# Mutating a minibinder against a Paenibacillus lipoprotein

The target, a small peptidoglycan-associated lipoprotein from Paenibacillus, offers a chemically mixed site. A strand presents backbone groups that need hydrogen-bond partners, while nearby helices and loops mingle hydrophobic side chains with amides and charges. A 63-residue minibinder has to cover the greasy parts without stranding the polar ones.

Target sequence: MRKLLLLALLVTLITGCSSNDREKAIDYLVKNQTNDVTVIVFGDKPSERSYIIDLQKNLQYINENLRTDNPIANVSYIDVSEKQQYNLEEIFKIQTYPHIIVFEKNQIVLEAQTPDEIVRFYEKEK

Starting binder: EDFIFRFYNKPQMKELLEGLADYFAYREEVRENGKASPEARRAAEEFRRLQRRREREAERRRQ

Backbone model:
Amino acid sequence: MRKLLLLALLVTLITGCSSNDREKAIDYLVKNQTNDVTVIVFGDKPSERSYIIDLQKNLQYINENLRTDNPIANVSYIDVSEKQQYNLEEIFKIQTYPHIIVFEKNQIVLEAQTPDEIVRFYEKEK
Amino acid sequence: EDFIFRFYNKPQMKELLEGLADYFAYREEVRENGKASPEARRAAEEFRRLQRRREREAERRRQ
């Protein structure tokens, strides 16, 4: 019983230390981006073509109609089934795929599942 | 190892995302059939070549 309690405490301490990993992970994801907006798509398997095409169309719509002066140019797709430098699923508490996180600089401004949600976000922001 | 596909050029975002879709189709063919058609393989190779070029360009901007 005491060993199980110590293991539980140890796991809790490791989880607490991983809060610093969130800031490092965000910096890693948005590093070397000169544009203010970064779109990250998380997948656990190859996405269907229709999802990728919807992403492309919605980002193009945003860039041509909503963000003409500062278009979205920083898009990444991350396959979490492959080994990653950071435990991104745990850090961002991702439970369903595909999952979209939109950063403005280092701040999460949107978490979404579909590309259409990104369009609606920027339409409301105006 | 790490599979992060970064797209840094807005004028070509459509082409790059279509390339990603072709690469994913290649991955699925290999998973289902143990191999891919020559056409799917060529599309996947072209996509990887573009990704490597963009990674090199990004590294040069840091210099």

All structures here are computer models, and effects on binding are predicted from them, not measured. Initially, the binder's strand pairs with the target's, its first helix lies across the target's Ile52 and Gln56, and its second helix reaches the target's Asn32. Mutations are always in the binder.

## Mutant 1

Phenylalanine 24 changes to tyrosine. In the first helix, Phe24 packs against the target's Pro46, Ser47, Ile52 and Tyr77.

The mutant's predicted affinity is about the same as the starting design's, so it is not kept. Tyr24 has the same partners, suggesting that this patch accepts either ring and gains little from a hydroxyl.

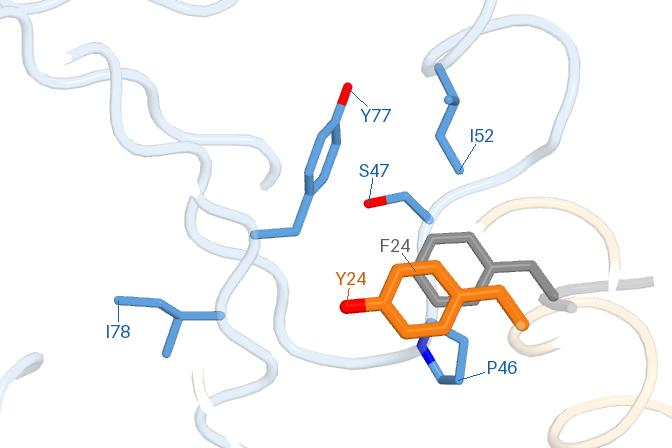
Phenylalanine 24 to tyrosine near the target's Pro46, Ile52 and Tyr77, with the old side chain gray, the new one orange and target residues blue. In every panel, a dashed line is a polar contact in that particular model; the text follows the consensus of the predictions, so the two can differ.

## Mutant 2

Glutamate 1 becomes leucine, aspartate 2 glutamate, and phenylalanine 7 leucine. These loop residues flank the binder's strand. Glu1 grazes the target's Glu82 and Lys83, Asp2 rests on Gln84, and Phe7 packs and pairs backbones with Val75.

Predicted binding is roughly flat, and the starting design stays. Glu2 hydrogen-bonds to the target's Tyr28 and Leu7 pairs with Ala73, but backbone bonds to Asp79 and Tyr77 disappear. Gains and losses may cancel.

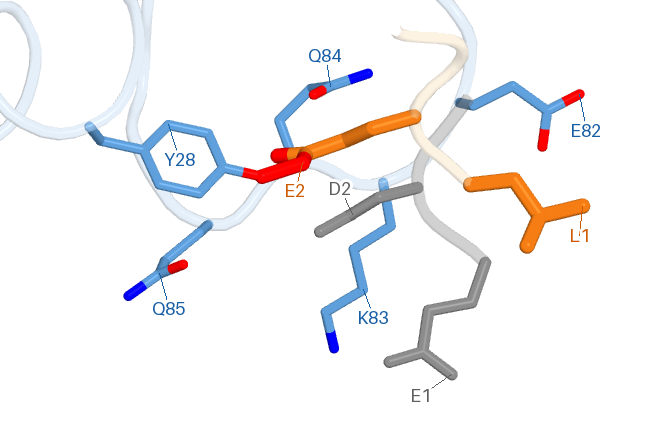
Aspartate 2 to glutamate and glutamate 1 to leucine, near the target's Tyr28, Glu82 and Gln84.

## Mutant 3

Aspartate 2, which rests on the target's Gln84, changes to asparagine alone.

The swap is expected to make a far stronger binder, and this becomes the best design so far. Asn2 hydrogen-bonds to the target's Gln84 and packs on Ile78. The pose shifts along the strand: the binder's Phe3 now pairs with Tyr77 instead of Asp79, and Phe5 pairs with Val75. A neutral amide, able to donate hydrogen bonds, probably suits the neighborhood of the target's acidic Asp79 and Glu82 better than a carboxylate.

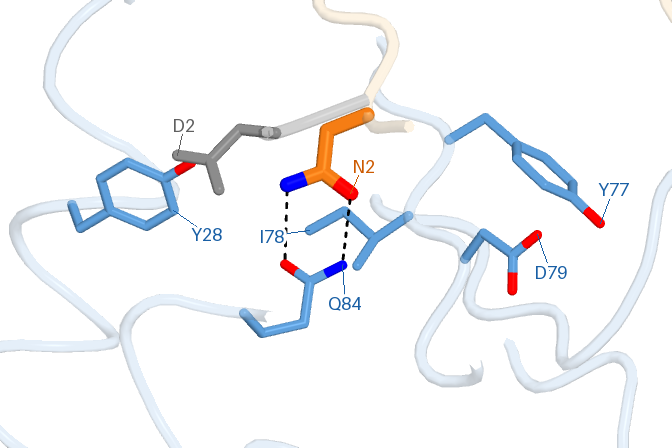
Aspartate 2 to asparagine near the target's Ile78 and Gln84, with the old binder laid onto the new pose.

## Mutant 4

Phenylalanine 3 becomes tyrosine. This strand residue packs and pairs backbones with the target's Tyr77.

Modelled affinity is lower than for the best design so far, and the mutation is dropped. Tyr3 keeps both interactions, while the binder's Arg6 leaves the target's Asn32 and Thr34, and Lys10 loses packing on Glu64. The local contacts do not explain the decline.

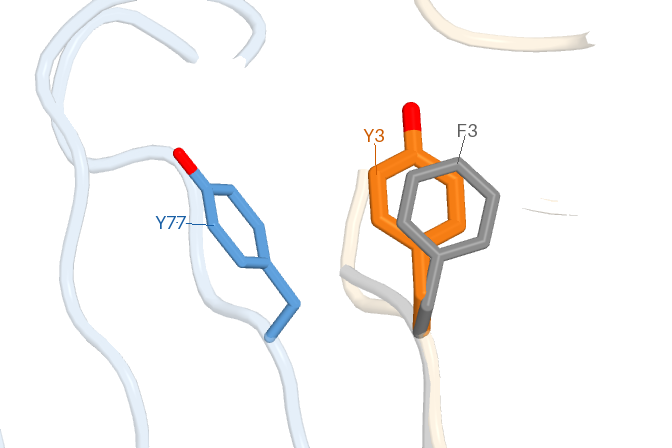
Phenylalanine 3 to tyrosine beside the target's Tyr77.

## Mutant 5

Lysine 35, a loop residue with no lasting target contact, changes to glutamate.

Computed binding is essentially level, and the mutation is not retained. Glu35 also stays clear of the target, presumably why reversing the charge matters little.

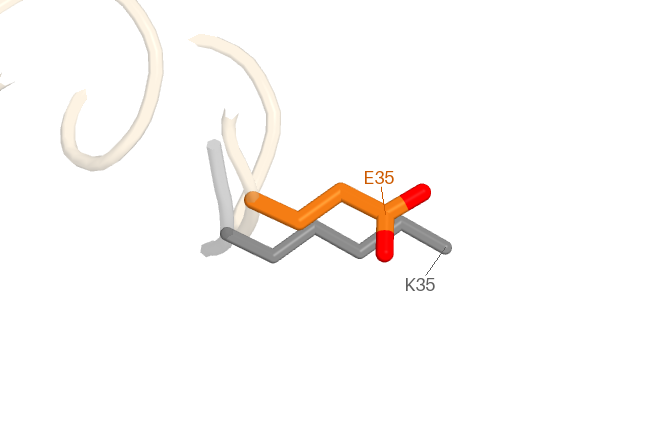
Lysine 35 to glutamate, with no target residue close enough to draw.

## Mutant 6

Phenylalanine 5 becomes serine, phenylalanine 24 tyrosine, and arginine 27 asparagine. Phe5 pairs with the target's Val75, Phe24 covers the Pro46 and Ile52 patch, and Arg27 forms a salt bridge with Glu82.

These swaps are predicted to leave a far weaker binder, which is discarded. It has no reliable pose. Tyr24 was tolerated in the starting design, so suspicion falls on losing the strand's ring or the charge pair, though neither is tested alone.

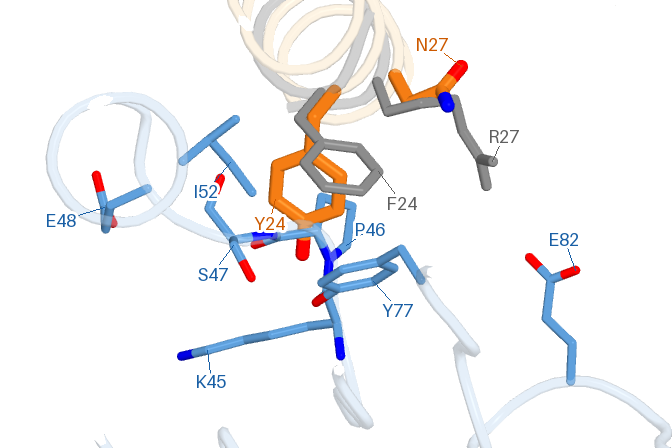
Phenylalanine 24 to tyrosine and arginine 27 to asparagine, laid onto the earlier pose near the target's Pro46, Ile52 and Glu82.

## Mutant 7

Phenylalanine 3 becomes tyrosine, methionine 13 aspartate, and leucine 20 tryptophan. Phe3 and Leu20 both touch the target's Tyr77, while Met13, in the first helix, lies against Leu59 and Gln60.

Predicted affinity is far below that of the best design so far, and the mutant is rejected. Its placement is uncertain. A carboxylate against the target's Leu59 could be costly to bury, and tryptophan could crowd Tyr77, but the effects cannot be separated.

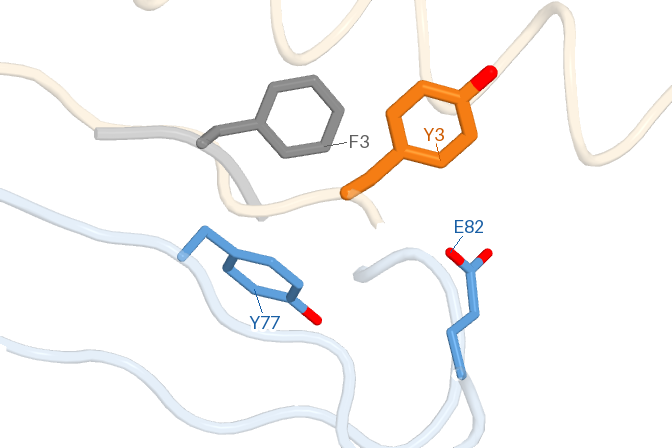
Phenylalanine 3 to tyrosine, laid onto the earlier pose near the target's Tyr77 and Glu82.

## Mutant 8

Arginine 62 changes to alanine. At the end of the second helix, Arg62 hydrogen-bonds to the target's Asn32.

Modelled binding goes down, and the mutation is set aside. Ala62 only brushes Asn32. The binder slips toward its original strand pairing, with Phe3 back on the target's Asp79 and Asn2 parted from Ile78 and Gln84. In this sequence, the arginine may help hold the newer alignment.

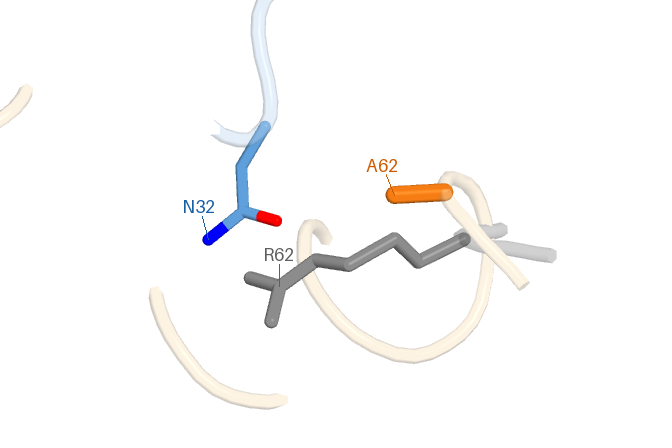
Arginine 62 to alanine beside the target's Asn32.

## Mutant 9

Alanine 21 becomes aspartate. From the first helix, its methyl group packs against the target's Arg49 and Ile52.

The substitution is expected to give a far weaker binder and is not kept. No dependable pose emerges. Although the target's Arg49 offers an opposite charge, this spot is probably too tight and too hydrophobic for a carboxylate.

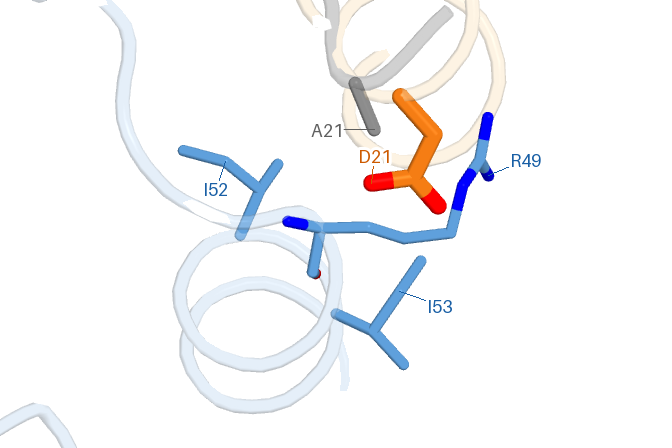
Alanine 21 to aspartate, laid onto the earlier pose near the target's Arg49, Ile52 and Ile53.

## Mutant 10

Glutamate 1 becomes glutamine, arginine 6 leucine, and leucine 20 phenylalanine. Glu1 makes a backbone hydrogen bond to the target's Glu82, Arg6 lies against Asn32 and Thr34, and Leu20 touches Tyr77.

The computed affinity is far lower, so the best design so far stands. The model cannot settle on a pose. Leucine may fit poorly among Arg6's polar partners, or a ring may overfill position 20.

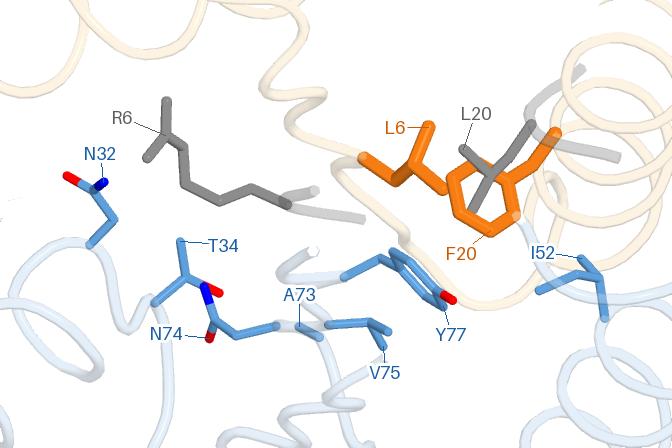
Arginine 6 to leucine and leucine 20 to phenylalanine, laid onto the earlier pose near the target's Asn32, Thr34 and Tyr77.

## Mutant 11

Glutamate 1 becomes lysine, and phenylalanine 7 leucine. Glu1 has its backbone bond to the target's Glu82, while Phe7 pairs with Ala73 and packs on Ala73 and Val75.

Predicted binding drops sharply, with no convincing pose, and both mutations are discarded. Leu7 was tolerated in mutant 2, so either its effect depends on the surrounding sequence or Lys1 contributes.

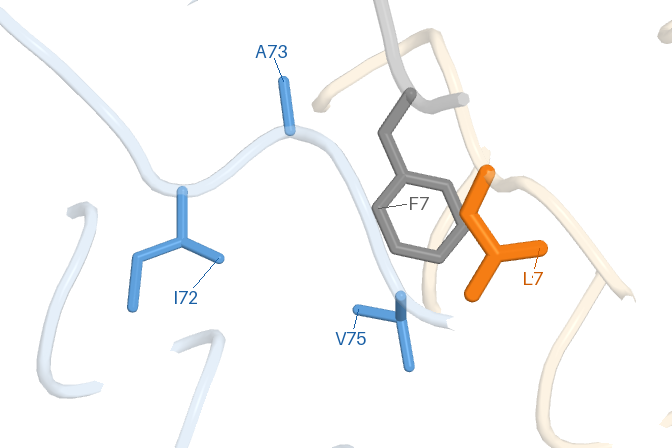
Phenylalanine 7 to leucine, laid onto the earlier pose near the target's Ile72, Ala73 and Val75.

## Mutant 12

Arginine 6 becomes glutamate, and phenylalanine 24 methionine. Arg6 touches the target's Asn32 and Thr34, and Phe24 spans Pro46, Ser47, Ile52 and Tyr77.

The pair is expected to weaken the binder and is dropped. Glu6 makes only glancing contacts, and Met24 holds Pro46 and Tyr77 but loses Ser47 and Ile52. Although the binder's Leu20 picks up Ile52, both replacements seem to cover less of the target.

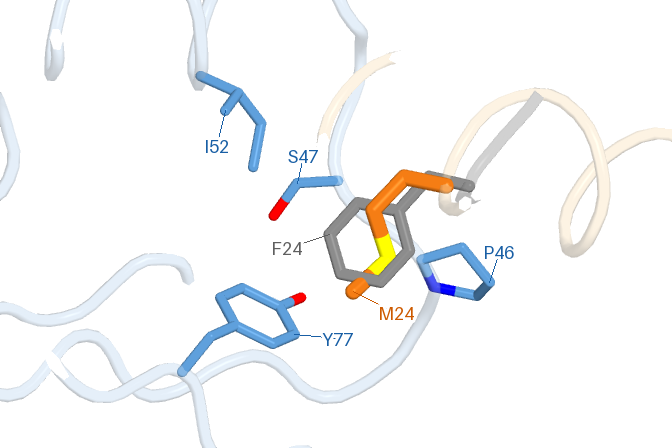
Phenylalanine 24 to methionine near the target's Pro46, Ser47, Ile52 and Tyr77.

## Mutant 13

Glutamate 1 becomes leucine, and glutamate 18 tryptophan. Glu1 bonds through backbone to the target's Glu82, and Glu18, in the first helix, skims Arg49 and Ile53.

Modelled affinity is lower than for the best design so far, which stays. Leu1 keeps the backbone bond, and Trp18 packs on the target's Ile53 and Gln56, hydrogen-bonding to the latter. However, the binder's Lys10 loses packing on Glu64 and Arg62 its bond to Asn32, which may outweigh the added surface.

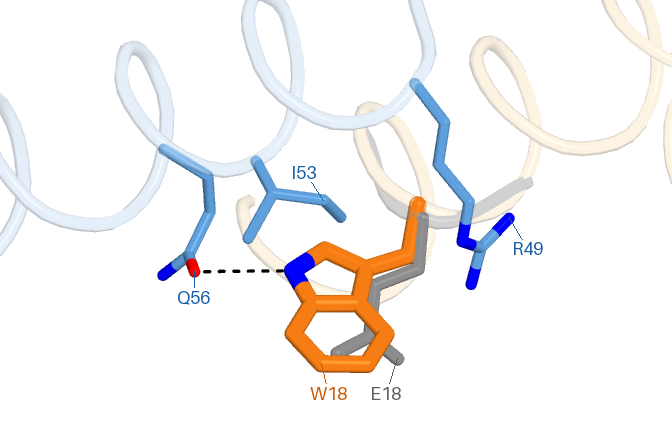
Glutamate 18 to tryptophan near the target's Arg49, Ile53 and Gln56.

## Mutant 14

Glutamate 1 becomes glutamine, phenylalanine 3 serine, and leucine 17 glutamate. Their target partners are Glu82, Tyr77 and Gln56, respectively.

Computed binding is far down, and the mutant is rejected without a trustworthy pose. Making both a strand ring and a helix leucine polar plausibly removes too much hydrophobic packing, though no single mutation can be blamed.

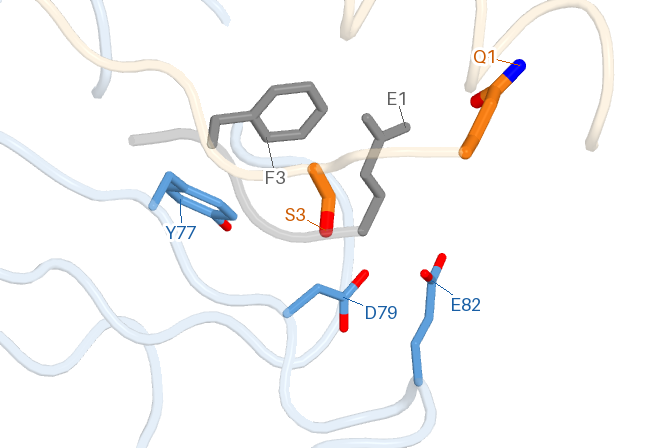
Phenylalanine 3 to serine and glutamate 1 to glutamine, laid onto the earlier pose near the target's Tyr77, Asp79 and Glu82.

## Mutant 15

Asparagine 2 returns to aspartate, and leucine 17 becomes isoleucine. Asn2 engages the target's Ile78 and Gln84, and Leu17 packs on Gln56.

These changes are predicted to leave a far weaker binder and are not kept. The pose is unresolved. Undoing mutant 3 is a likely cause, and isoleucine's branch near the backbone may also disturb helix packing.

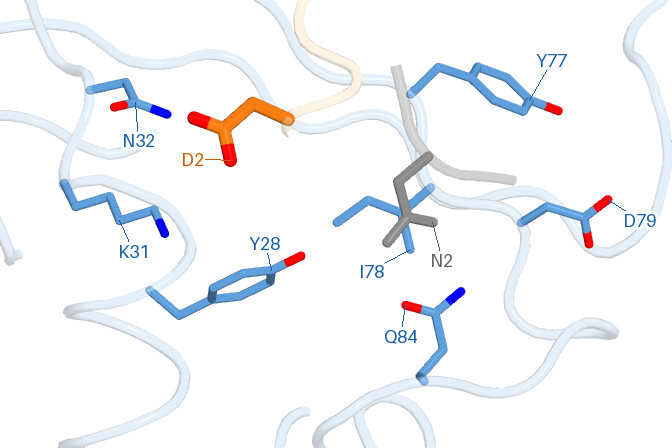
Asparagine 2 to aspartate, laid onto the earlier pose near the target's Ile78, Asp79 and Gln84.

## Mutant 16

Arginine 6 and arginine 62 both become lysine, and methionine 13 becomes proline. Arg6 touches the target's Asn32 and Thr34, Arg62 hydrogen-bonds to Asn32, and Met13 packs on Leu59 and Gln60.

Predicted affinity is lower, and the best design so far is unchanged. Lys6 makes only slight contact, Pro13 and Lys62 make none that lasts, and the binder's Lys10 loses its salt bridge to the target's Glu64. New packing elsewhere apparently does not compensate, and proline may distort the helix.

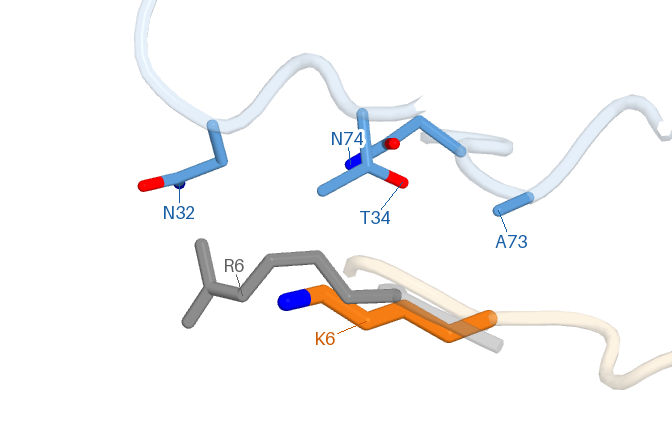
Arginine 6 to lysine near the target's Asn32, Thr34 and Asn74.

## Mutant 17

Phenylalanine 3 becomes tyrosine, glutamate 32 arginine, and arginine 54 asparagine. Phe3 packs and pairs with the target's Tyr77, while the two helix residues have no persistent target contact.

Modelled binding rises greatly, making this the best design so far. Tyr3 keeps its hold on Tyr77, and Arg32 and Asn54 remain off the interface. The binder's Asn2 gains a hydrogen bond to the target's Tyr28, and Arg6 gains one to the Lys31 backbone while packing on Asn74. Since Tyr3 alone was unfavorable, the distant mutations presumably matter indirectly, but the contacts do not show how.

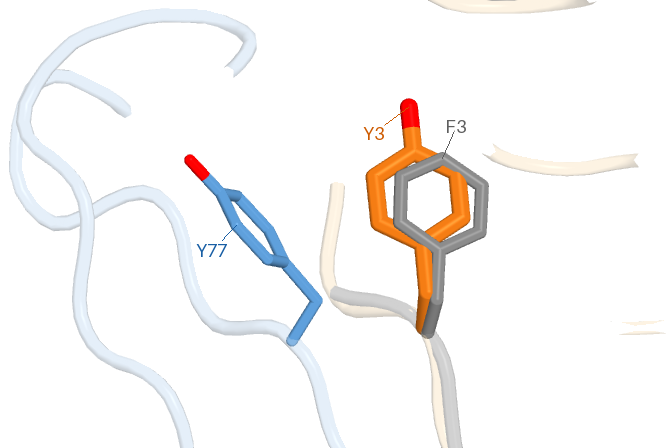
Phenylalanine 3 to tyrosine against the target's Tyr77.

## Mutant 18

Lysine 14 becomes isoleucine, and arginine 62 alanine. Lys14, in the first helix, packs on the target's Gln56, and Arg62 rests on Asn32.

The swaps are expected to make a stronger binder than mutant 17, and both are carried forward. Ile14 packs on the target's Gln56 and Gln60 and makes a backbone hydrogen bond to Gln56, while Ala62 barely reaches Asn32. The binder's Lys10 gains a salt bridge to Glu64. Isoleucine may seat the helix more snugly, but it is not tested alone, and Ala62 could behave differently here than in mutant 8.

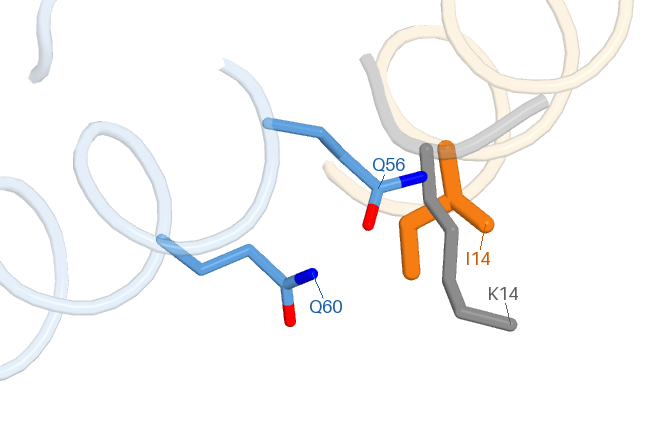
Lysine 14 to isoleucine beside the target's Gln56 and Gln60.

## What the target wants

Mutant 18 is the best design overall, with a confidently modelled interface and predicted binding far above the start. It carries the new residues Asn2, Tyr3, Ile14, Arg32, Asn54 and Ala62.

Final binder: ENYIFRFYNKPQMIELLEGLADYFAYREEVRRNGKASPEARRAAEEFRRLQRRNEREAERRAQ

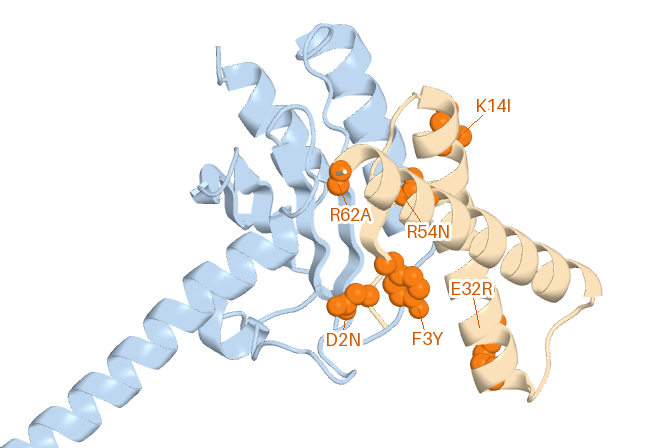
The final complex, with the target pale blue, the binder pale orange and side chains that differ from the start as orange spheres.

The predictions favor a binder whose aromatic residues 3, 5 and 7 pair backbones with, and pack on, the target's Tyr77, Val75 and Ala73. The clearest single gain is a neutral amide at binder position 2, which finally engages the target's Tyr28, Ile78 and Gln84. Arginine at position 6 reaches the backbone of the target's Leu29 and Lys31, and every mutant replacing it fares worse, though always with other mutations.

Along the first helix, the models favor hydrophobic side chains at 13, 14, 17 and 20, a small alanine at 21, and a ring at 24. Salt bridges border this face, joining the binder's Lys10, Asp22 and Arg27 to the target's Glu64, Arg49 and Glu82, respectively.

The predictions argue against aspartate at 2 or 21. Less directly, they discourage serine in place of the strand's rings, acids or proline among the helix's hydrophobic residues, and extra bulk at 20. Tyr3 and Ala62 appear in improved designs only in combination, so neither should be assumed to help alone.